# Fitting a minibinder to a phage head-tail adaptor

How does a small helical protein grip a surface where charged arginines sit among a valine, a histidine and aromatic rings? That is the problem posed by this patch of strands and loops on a putative SPP1-family phage head-tail adaptor from Rhodobacterales.

Target sequence: MKSGRLRRVIQIQRATNTVNDAGTPVETWADHAHLRAEVIRQEASEFVNAQGAGDVESVVFRTRYFGDVTNADRVRFRGEDFNIKTVAEIEDGRGLEIRCEKLGAG

Starting binder, 76 residues: DWQEAFYDEFDQLVDEFGLSGWDFSRFARLVADEDAEGFREFVRRLIRENGRRSAEFTRRLRDLAASVLAAFEARQ

In silico complex, binder last:
């Protein structure tokens, strides 16, 4: 993996679930990893007029191989949270492609 | 911003000397947190684990670490 193209750092966060004193499940997101990434934007093709939940920004991050990232994790990048949709090995296992969506409700 | 050159330089060490993505992850976390004590321990571990294989690695890592630690102090 050429390092010169991986110019951003993204934070992978992993949720843990605990139960509070009232018995209610609580999800806590914790720092899991920091990865050097190339940001490959998907074409943001539309519907700026859609109300809230219909607007999905897609971003792809390409990183060097890292053996412990799943689609249950999320990415924080530039102060924004992205849900991971897929994690795939690329370049014969030398890298990962992490496909994400940012929800526009926020 | 001040961190980007350090990330760039350490990332080159990862590629050139066969370090892992976990090594980069720990480096980046320690730099972001400005954790000088943890950073020194991390560097000592890397040198202990890798330095016998390459004096060049040890020299370059020590030079980088000095720059990182100086940046931490300049920001105090």
């Amino acid at each position: 993996m050429k390092s010169g193209r991986l110019r951003r750092v993204i934070q992978i966060q992993r949720a843990t679930n605990t139960v509070n004193d009232a018995g209610t499940p609580v999800e806590t997101w914790a720092d899991h990893a920091h990865l050097r990434a190339e940001v490959i934007r998907q074409e943001a093709s539309e519907f700026v007029n859609a109300q809230g939940a219909g607007d999905v920004e897609s971003v792809v991050f390409r990183t060097r191989y890292f053996g412990d990232v799943t689609n249950a994790d999320r990415v924080r990048f530039r102060g924004e949270d992205f849900n991971i949709k897929t994690v795939a090995e690329i370049e014969d296992g030398r890298g990962l492609e992490i496909r994400c969506e940012k929800l526009g409700a926020g | 911003d001040w961190q980007e050159a350090f990330y760039d330089e350490f990332d080159q060490l990862v590629d050139e000397f066969g370090l892992s993505g976990w090594d980069f992850s720990r480096f980046a976390r320690l730099v972001a947190d400005e954790d000088a004590e943890g950073f020194r321990e991390f560097v000592r571990r890397l040198i202990r684990e890798n330095g016998r294989r390459s004096a060049e690695f040890t020299r370059r890592l020590r030079d980088l670490a000095a720059s990182v630690l100086a940046a931490f102090e300049a920001r105090q």

All structures and binding outcomes here are computed predictions, not measurements. Each trial modifies the best design so far, called the baseline.

## Trial 1: D8K+F24E

Problem: In binder helix 1, D8 forms a salt bridge with target R36. In helix 2, F24 rests against target V9, H34, L35 and R36. Does D8K+F24E improve binding?

Solution: No, predicted binding is worse, and the variant has no reliable placement. Putting lysine beside arginine and burying a charge are both plausible costs.

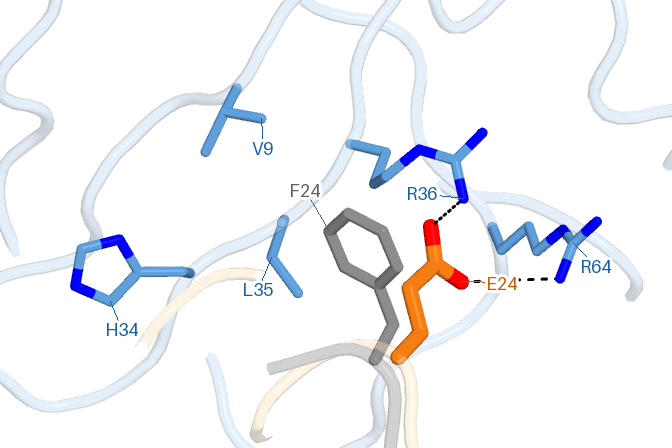
F24E near target V9, H34, L35, R36 and R64, with the old side chain gray, the new one orange and target residues blue. Here and below, any dashes link polar atoms that lie close in one sampled model; the description keeps to bonds found in a majority of the models.

## Trial 2: G21Q+E73A

Problem: Binder G21, in helix 2, grazes target R64, Y65 and F66, while E73, in helix 4, makes no lasting contact. Does G21Q+E73A gain affinity?

Solution: Yes, predicted affinity improves, and this becomes the baseline. Q21 hydrogen-bonds to target R64 and lies against R64 and F66, although binder V14 loses target R64 and binder F24 loses target L35. Glutamine probably fills space that glycine leaves empty, but E73A may also contribute.

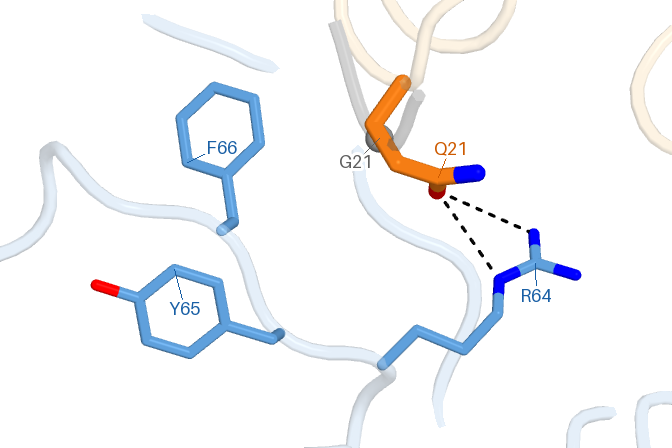
G21Q beside target R64, Y65 and F66.

## Trial 3: Q21E+R29K

Problem: Binder Q21 contacts target R64 and F66. R29, in helix 2, lies against target D31 and H34 and forms a salt bridge with D31. Is Q21E+R29K worth making?

Solution: Not for binding; little change is expected, and the baseline stays. E21 forms a salt bridge with R64, while K29 keeps the packing but loses the D31 bridge. A gain and a loss may cancel, or both changes may be mild.

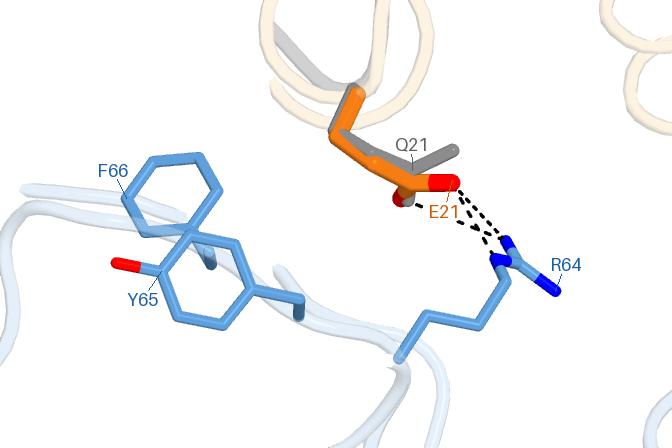
Q21E beside target R64, Y65 and F66.

## Trial 4: R29T+A36L

Problem: Binder R29 reaches target D31 and H34, whereas A36, in helix 3, has no regular partner on the target. Does R29T+A36L strengthen or weaken binding?

Solution: It is predicted to weaken it, and no convincing complex emerges. Threonine probably lacks the reach and charge to engage D31, though L36 could also disturb the binder's fold.

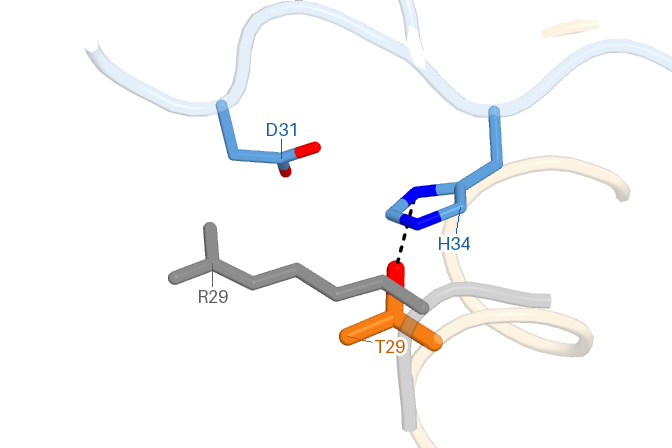
R29T with target D31 and H34.

## Trial 5: Q21H+R29L

Problem: Binder Q21 hydrogen-bonds to target R64, and binder R29 pairs with target D31. Does Q21H+R29L bind better or worse than the baseline?

Solution: Much worse; predicted binding drops sharply, and the binder's position becomes uncertain. Leucine cannot pair with an acid, and histidine's ring may fit less easily than flexible glutamine. Either could be responsible.

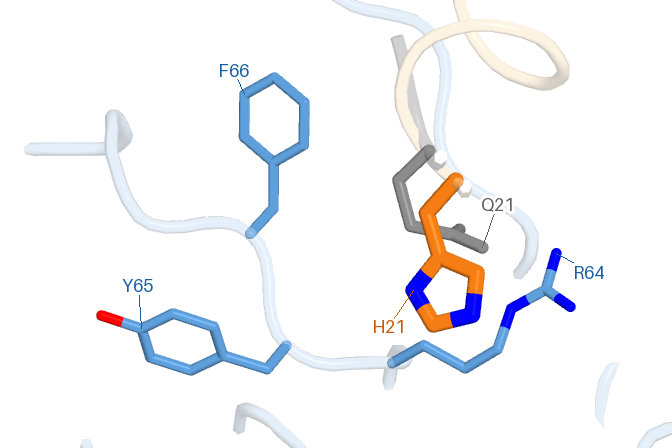
Q21H near target R64, Y65 and F66.

## Trial 6: S25T+R29Y

Problem: Binder S25, in helix 2, sits against target A33 and H34 and hydrogen-bonds to the H34 backbone. One turn along, R29 pairs with target D31. Does S25T+R29Y make the binder stick better?

Solution: No, computed binding is far worse, with no dependable bound arrangement. Threonine keeps a hydroxyl, but its methyl may crowd the strand, while tyrosine removes the positive charge facing D31.

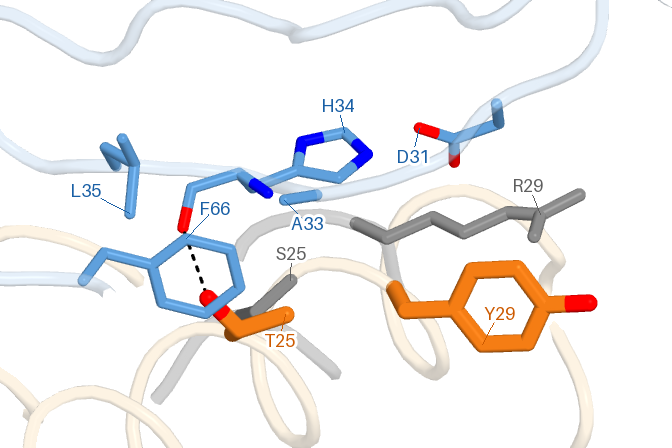
S25T+R29Y with target D31, A33, H34, L35 and F66.

## Trial 7: S25H

Problem: Binder S25 comes close enough to the target to hydrogen-bond with the H34 backbone. Does S25H alone improve binding?

Solution: No, it makes predicted binding far worse, and the binder cannot be placed with confidence. Here the loss belongs to a single change. A ring is probably too large for a spot where serine's hydroxyl meets the main chain.

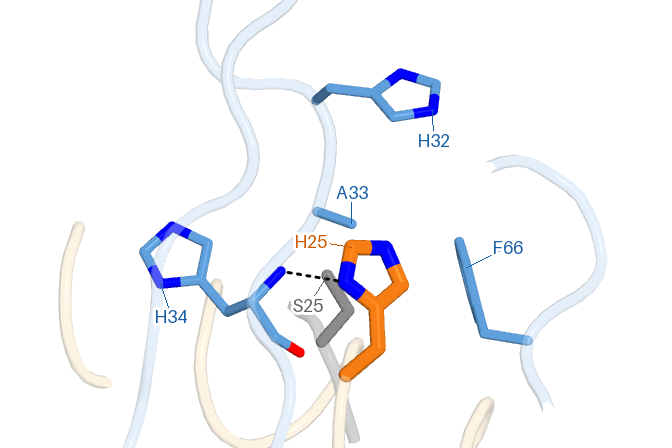
S25H among target H32, A33, H34 and F66.

## Trial 8: Y7L

Problem: Binder Y7, in helix 1, leans on target V9. Is Y7L a gain-of-affinity change?

Solution: No, predicted affinity is essentially unchanged, so tyrosine stays. L7 only brushes target V9 and R36, which suggests that the ring's packing contributes little.

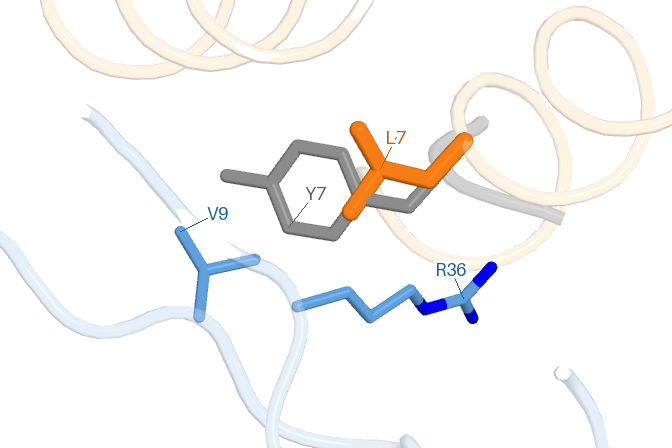
Y7L next to target V9 and R36.

## Trial 9: D8W

Problem: Binder D8 pairs its negative charge with target R36. Is D8W worth making?

Solution: Probably not; binding is predicted to fall. W8 hardly reaches R36. Binder E4 gains a salt bridge to target R78, while binder Q21 loses its hydrogen bond to target R64. Tryptophan can stack against arginine, but here it seems a poor substitute for a charge pair.

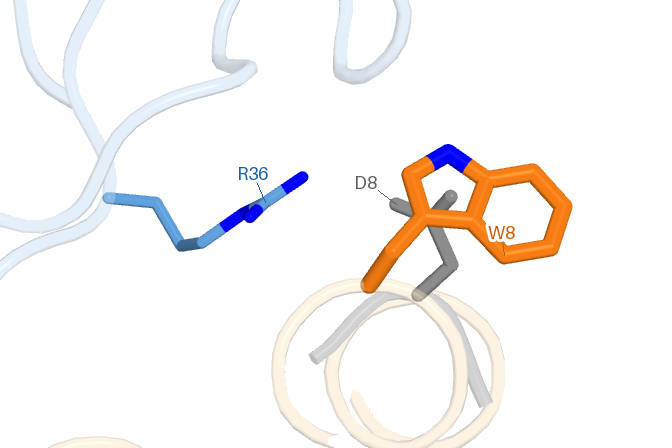
D8W beside target R36.

## Trial 10: Y7N+R29N

Problem: Binder Y7 touches target V9, and binder R29 engages target D31 and H34. Does Y7N+R29N strengthen or weaken binding?

Solution: It is predicted to weaken it greatly, leaving no trustworthy complex. Since position 7 tolerates leucine, suspicion falls on the short, neutral N29, but a polar asparagine facing V9 could also hurt.

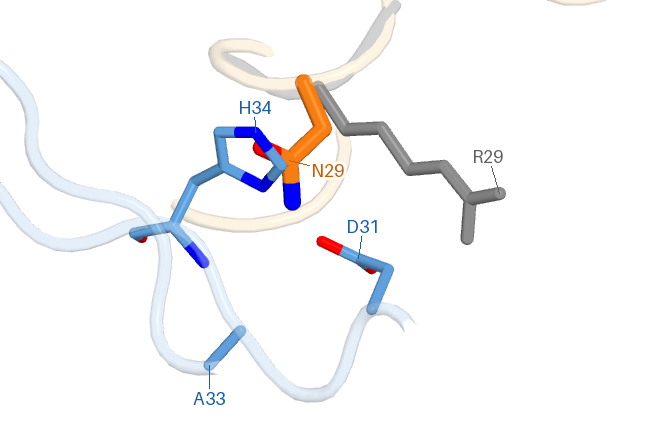
R29N, with the variant laid onto the earlier design's pose, near target D31, A33 and H34.

## Trial 11: D11W+F24Y

Problem: Binder D11, in helix 1, forms salt bridges with target R36 and R64. Binder F24 lies against target V9 and R36. Does D11W+F24Y bind better or worse than the baseline?

Solution: Worse; modelled binding drops. W11 spreads over target S3, L6, R36 and R64, and Y24 leaves V9 to sit against H34, L35 and R36. Binder D15 gains a hydrogen bond to S3, while binder Q21 trades its earlier R64 contacts for that residue's backbone and L35. The added contacts apparently fail to repay the lost charge pairs and V9 packing.

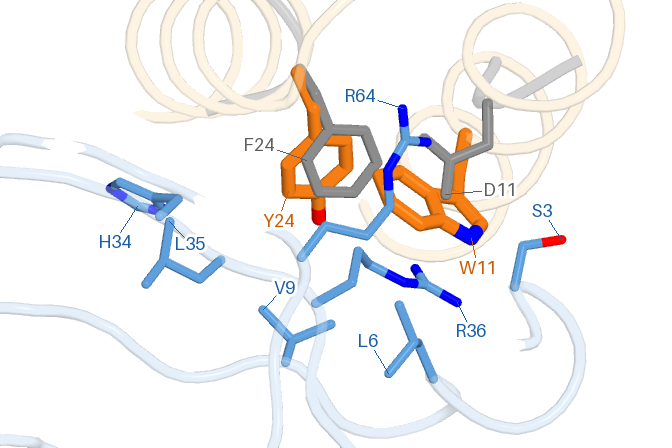
D11W+F24Y with target S3, L6, V9, H34, L35, R36 and R64.

## Trial 12: W22R

Problem: Binder W22, in helix 2, rests on F66 in a target loop. Does W22R make the binder stick better?

Solution: Yes, predicted binding improves, and R22 joins the baseline. It still lies against F66, and binder Q21 loses its hydrogen bond to target R64, so the contacts do not explain the gain. A positive charge may suit the aromatic ring and nearby target D68, though no salt bridge appears.

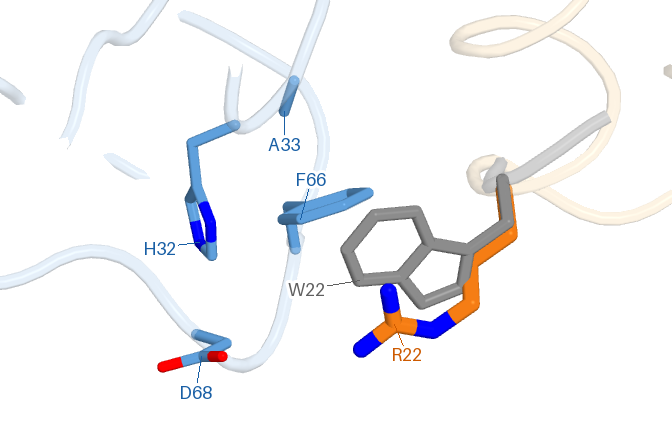
W22R near target H32, A33, F66 and D68.

## Trial 13: Q12R+A32I

Problem: Binder Q12, in helix 1, has no persistent target contact, and A32, in helix 2, just skims target H34. Does Q12R+A32I improve binding?

Solution: Yes, the predicted gain is large, and both changes carry forward. I32 now presses against H34, R12 finds no stable partner, and binder D11 loses its bridge to target R64. Better coverage of the histidine is the likeliest reason, although neither change is tested alone.

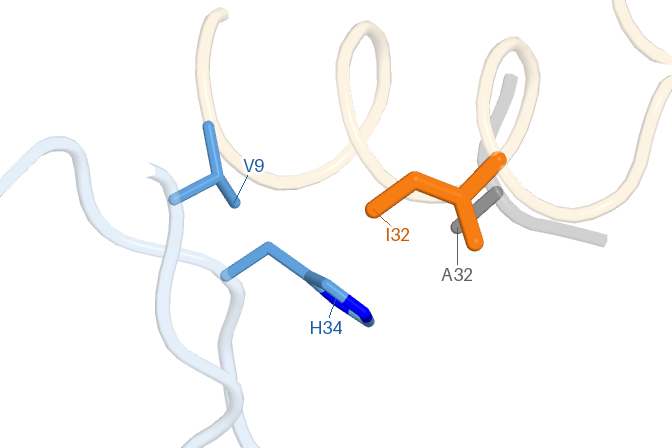
A32I with target V9 and H34.

## Trial 14: S25R+R29T

Problem: Binder S25 hydrogen-bonds to the backbone of target H34, and binder R29 contacts target D31 and H34. Does S25R+R29T gain affinity?

Solution: No, predicted affinity falls steeply, and the bound geometry is unresolved. Arginine probably overfills the serine's space, and threonine is unlikely to replace the long, charged side chain at position 29.

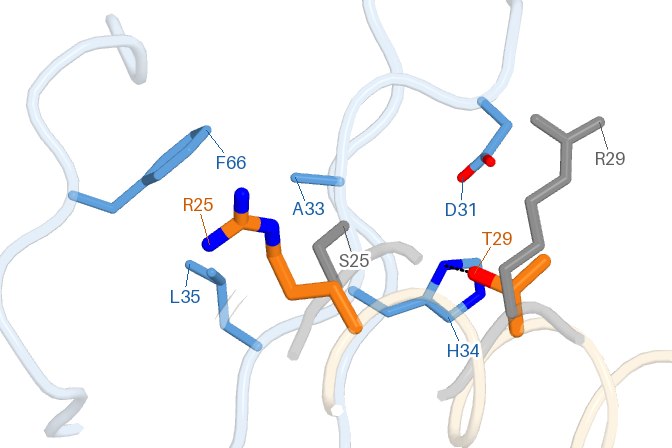
S25R+R29T with target D31, A33, H34, L35 and F66.

## Trial 15: D63S

Problem: Binder D63, in helix 4, makes no sustained contact with the target. Is D63S worth making?

Solution: Not for binding; no real change is expected, and the baseline keeps D63. Serine finds no target partner either, as fits a position outside the interface.

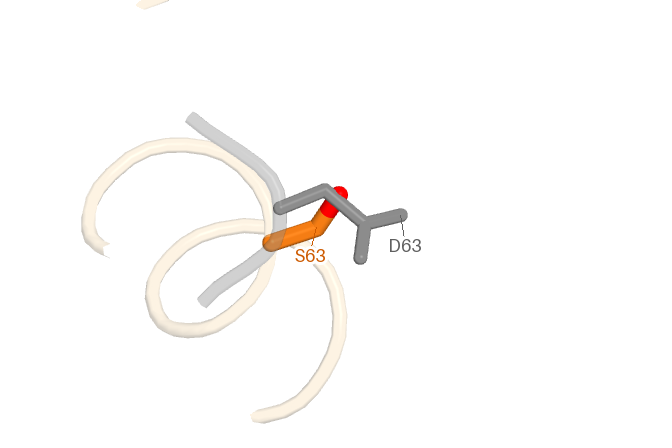
D63S, with no target residue close enough to draw.

## Trial 16: D15A+I32A

Problem: Binder D15, in helix 1, forms a salt bridge with target R64, and binder I32 covers target H34. Does D15A+I32A strengthen or weaken binding?

Solution: It is predicted to weaken it severely. A15 loses touch with the target, and A32 scarcely meets H34. Binder D11 regains its bridge to R64, while binder D8 loses one to target R7. The lost charge pairing and the lost packing may both matter, but their shares are unknown.

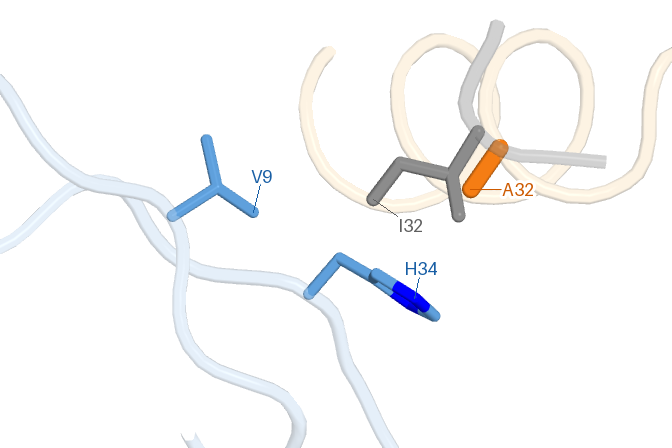
I32A with target V9 and H34.

## The final design

The best design comes from trial 13 and carries Q12R+G21Q+W22R+A32I+E73A. It is predicted to bind far better than the start, with a confidently modelled interface.

Final sequence: DWQEAFYDEFDRLVDEFGLSQRDFSRFARLVIDEDAEGFREFVRRLIRENGRRSAEFTRRLRDLAASVLAAFAARQ

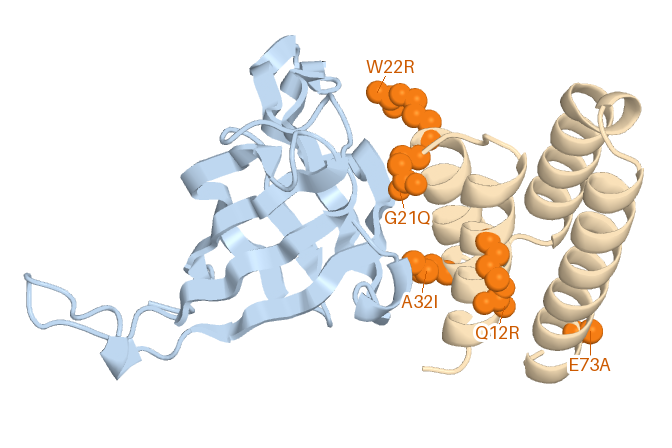
The final complex, with the target pale blue, the binder pale orange and side chains that differ from the start as orange spheres.

## What this target wants

On binder helix 1, the predictions favor acids facing the target's arginines: E4 with R7, D8 with R7 and R36, D11 with R36, and D15 with R64. Every variant that removes D8, D11 or D15 fares worse, though only D8 is changed alone. Position 7 accepts tyrosine or leucine.

On helix 2, they favor a close fit around target H34: a small serine at 25 to meet the backbone, a long positive side chain at 29 to reach target D31, and probably a hydrophobe such as isoleucine at 32. Lysine at 29 is tolerated alongside Q21E, while every neutral replacement, always paired with another change, loses ground. The favored design also keeps phenylalanine at 24 against target V9 and R36, with glutamine at 21 against target R64 and arginine at 22 against target F66.

The predictions argue against enlarging position 25, neutralizing position 29, or trading helix 1's charge pairs for aromatic bulk.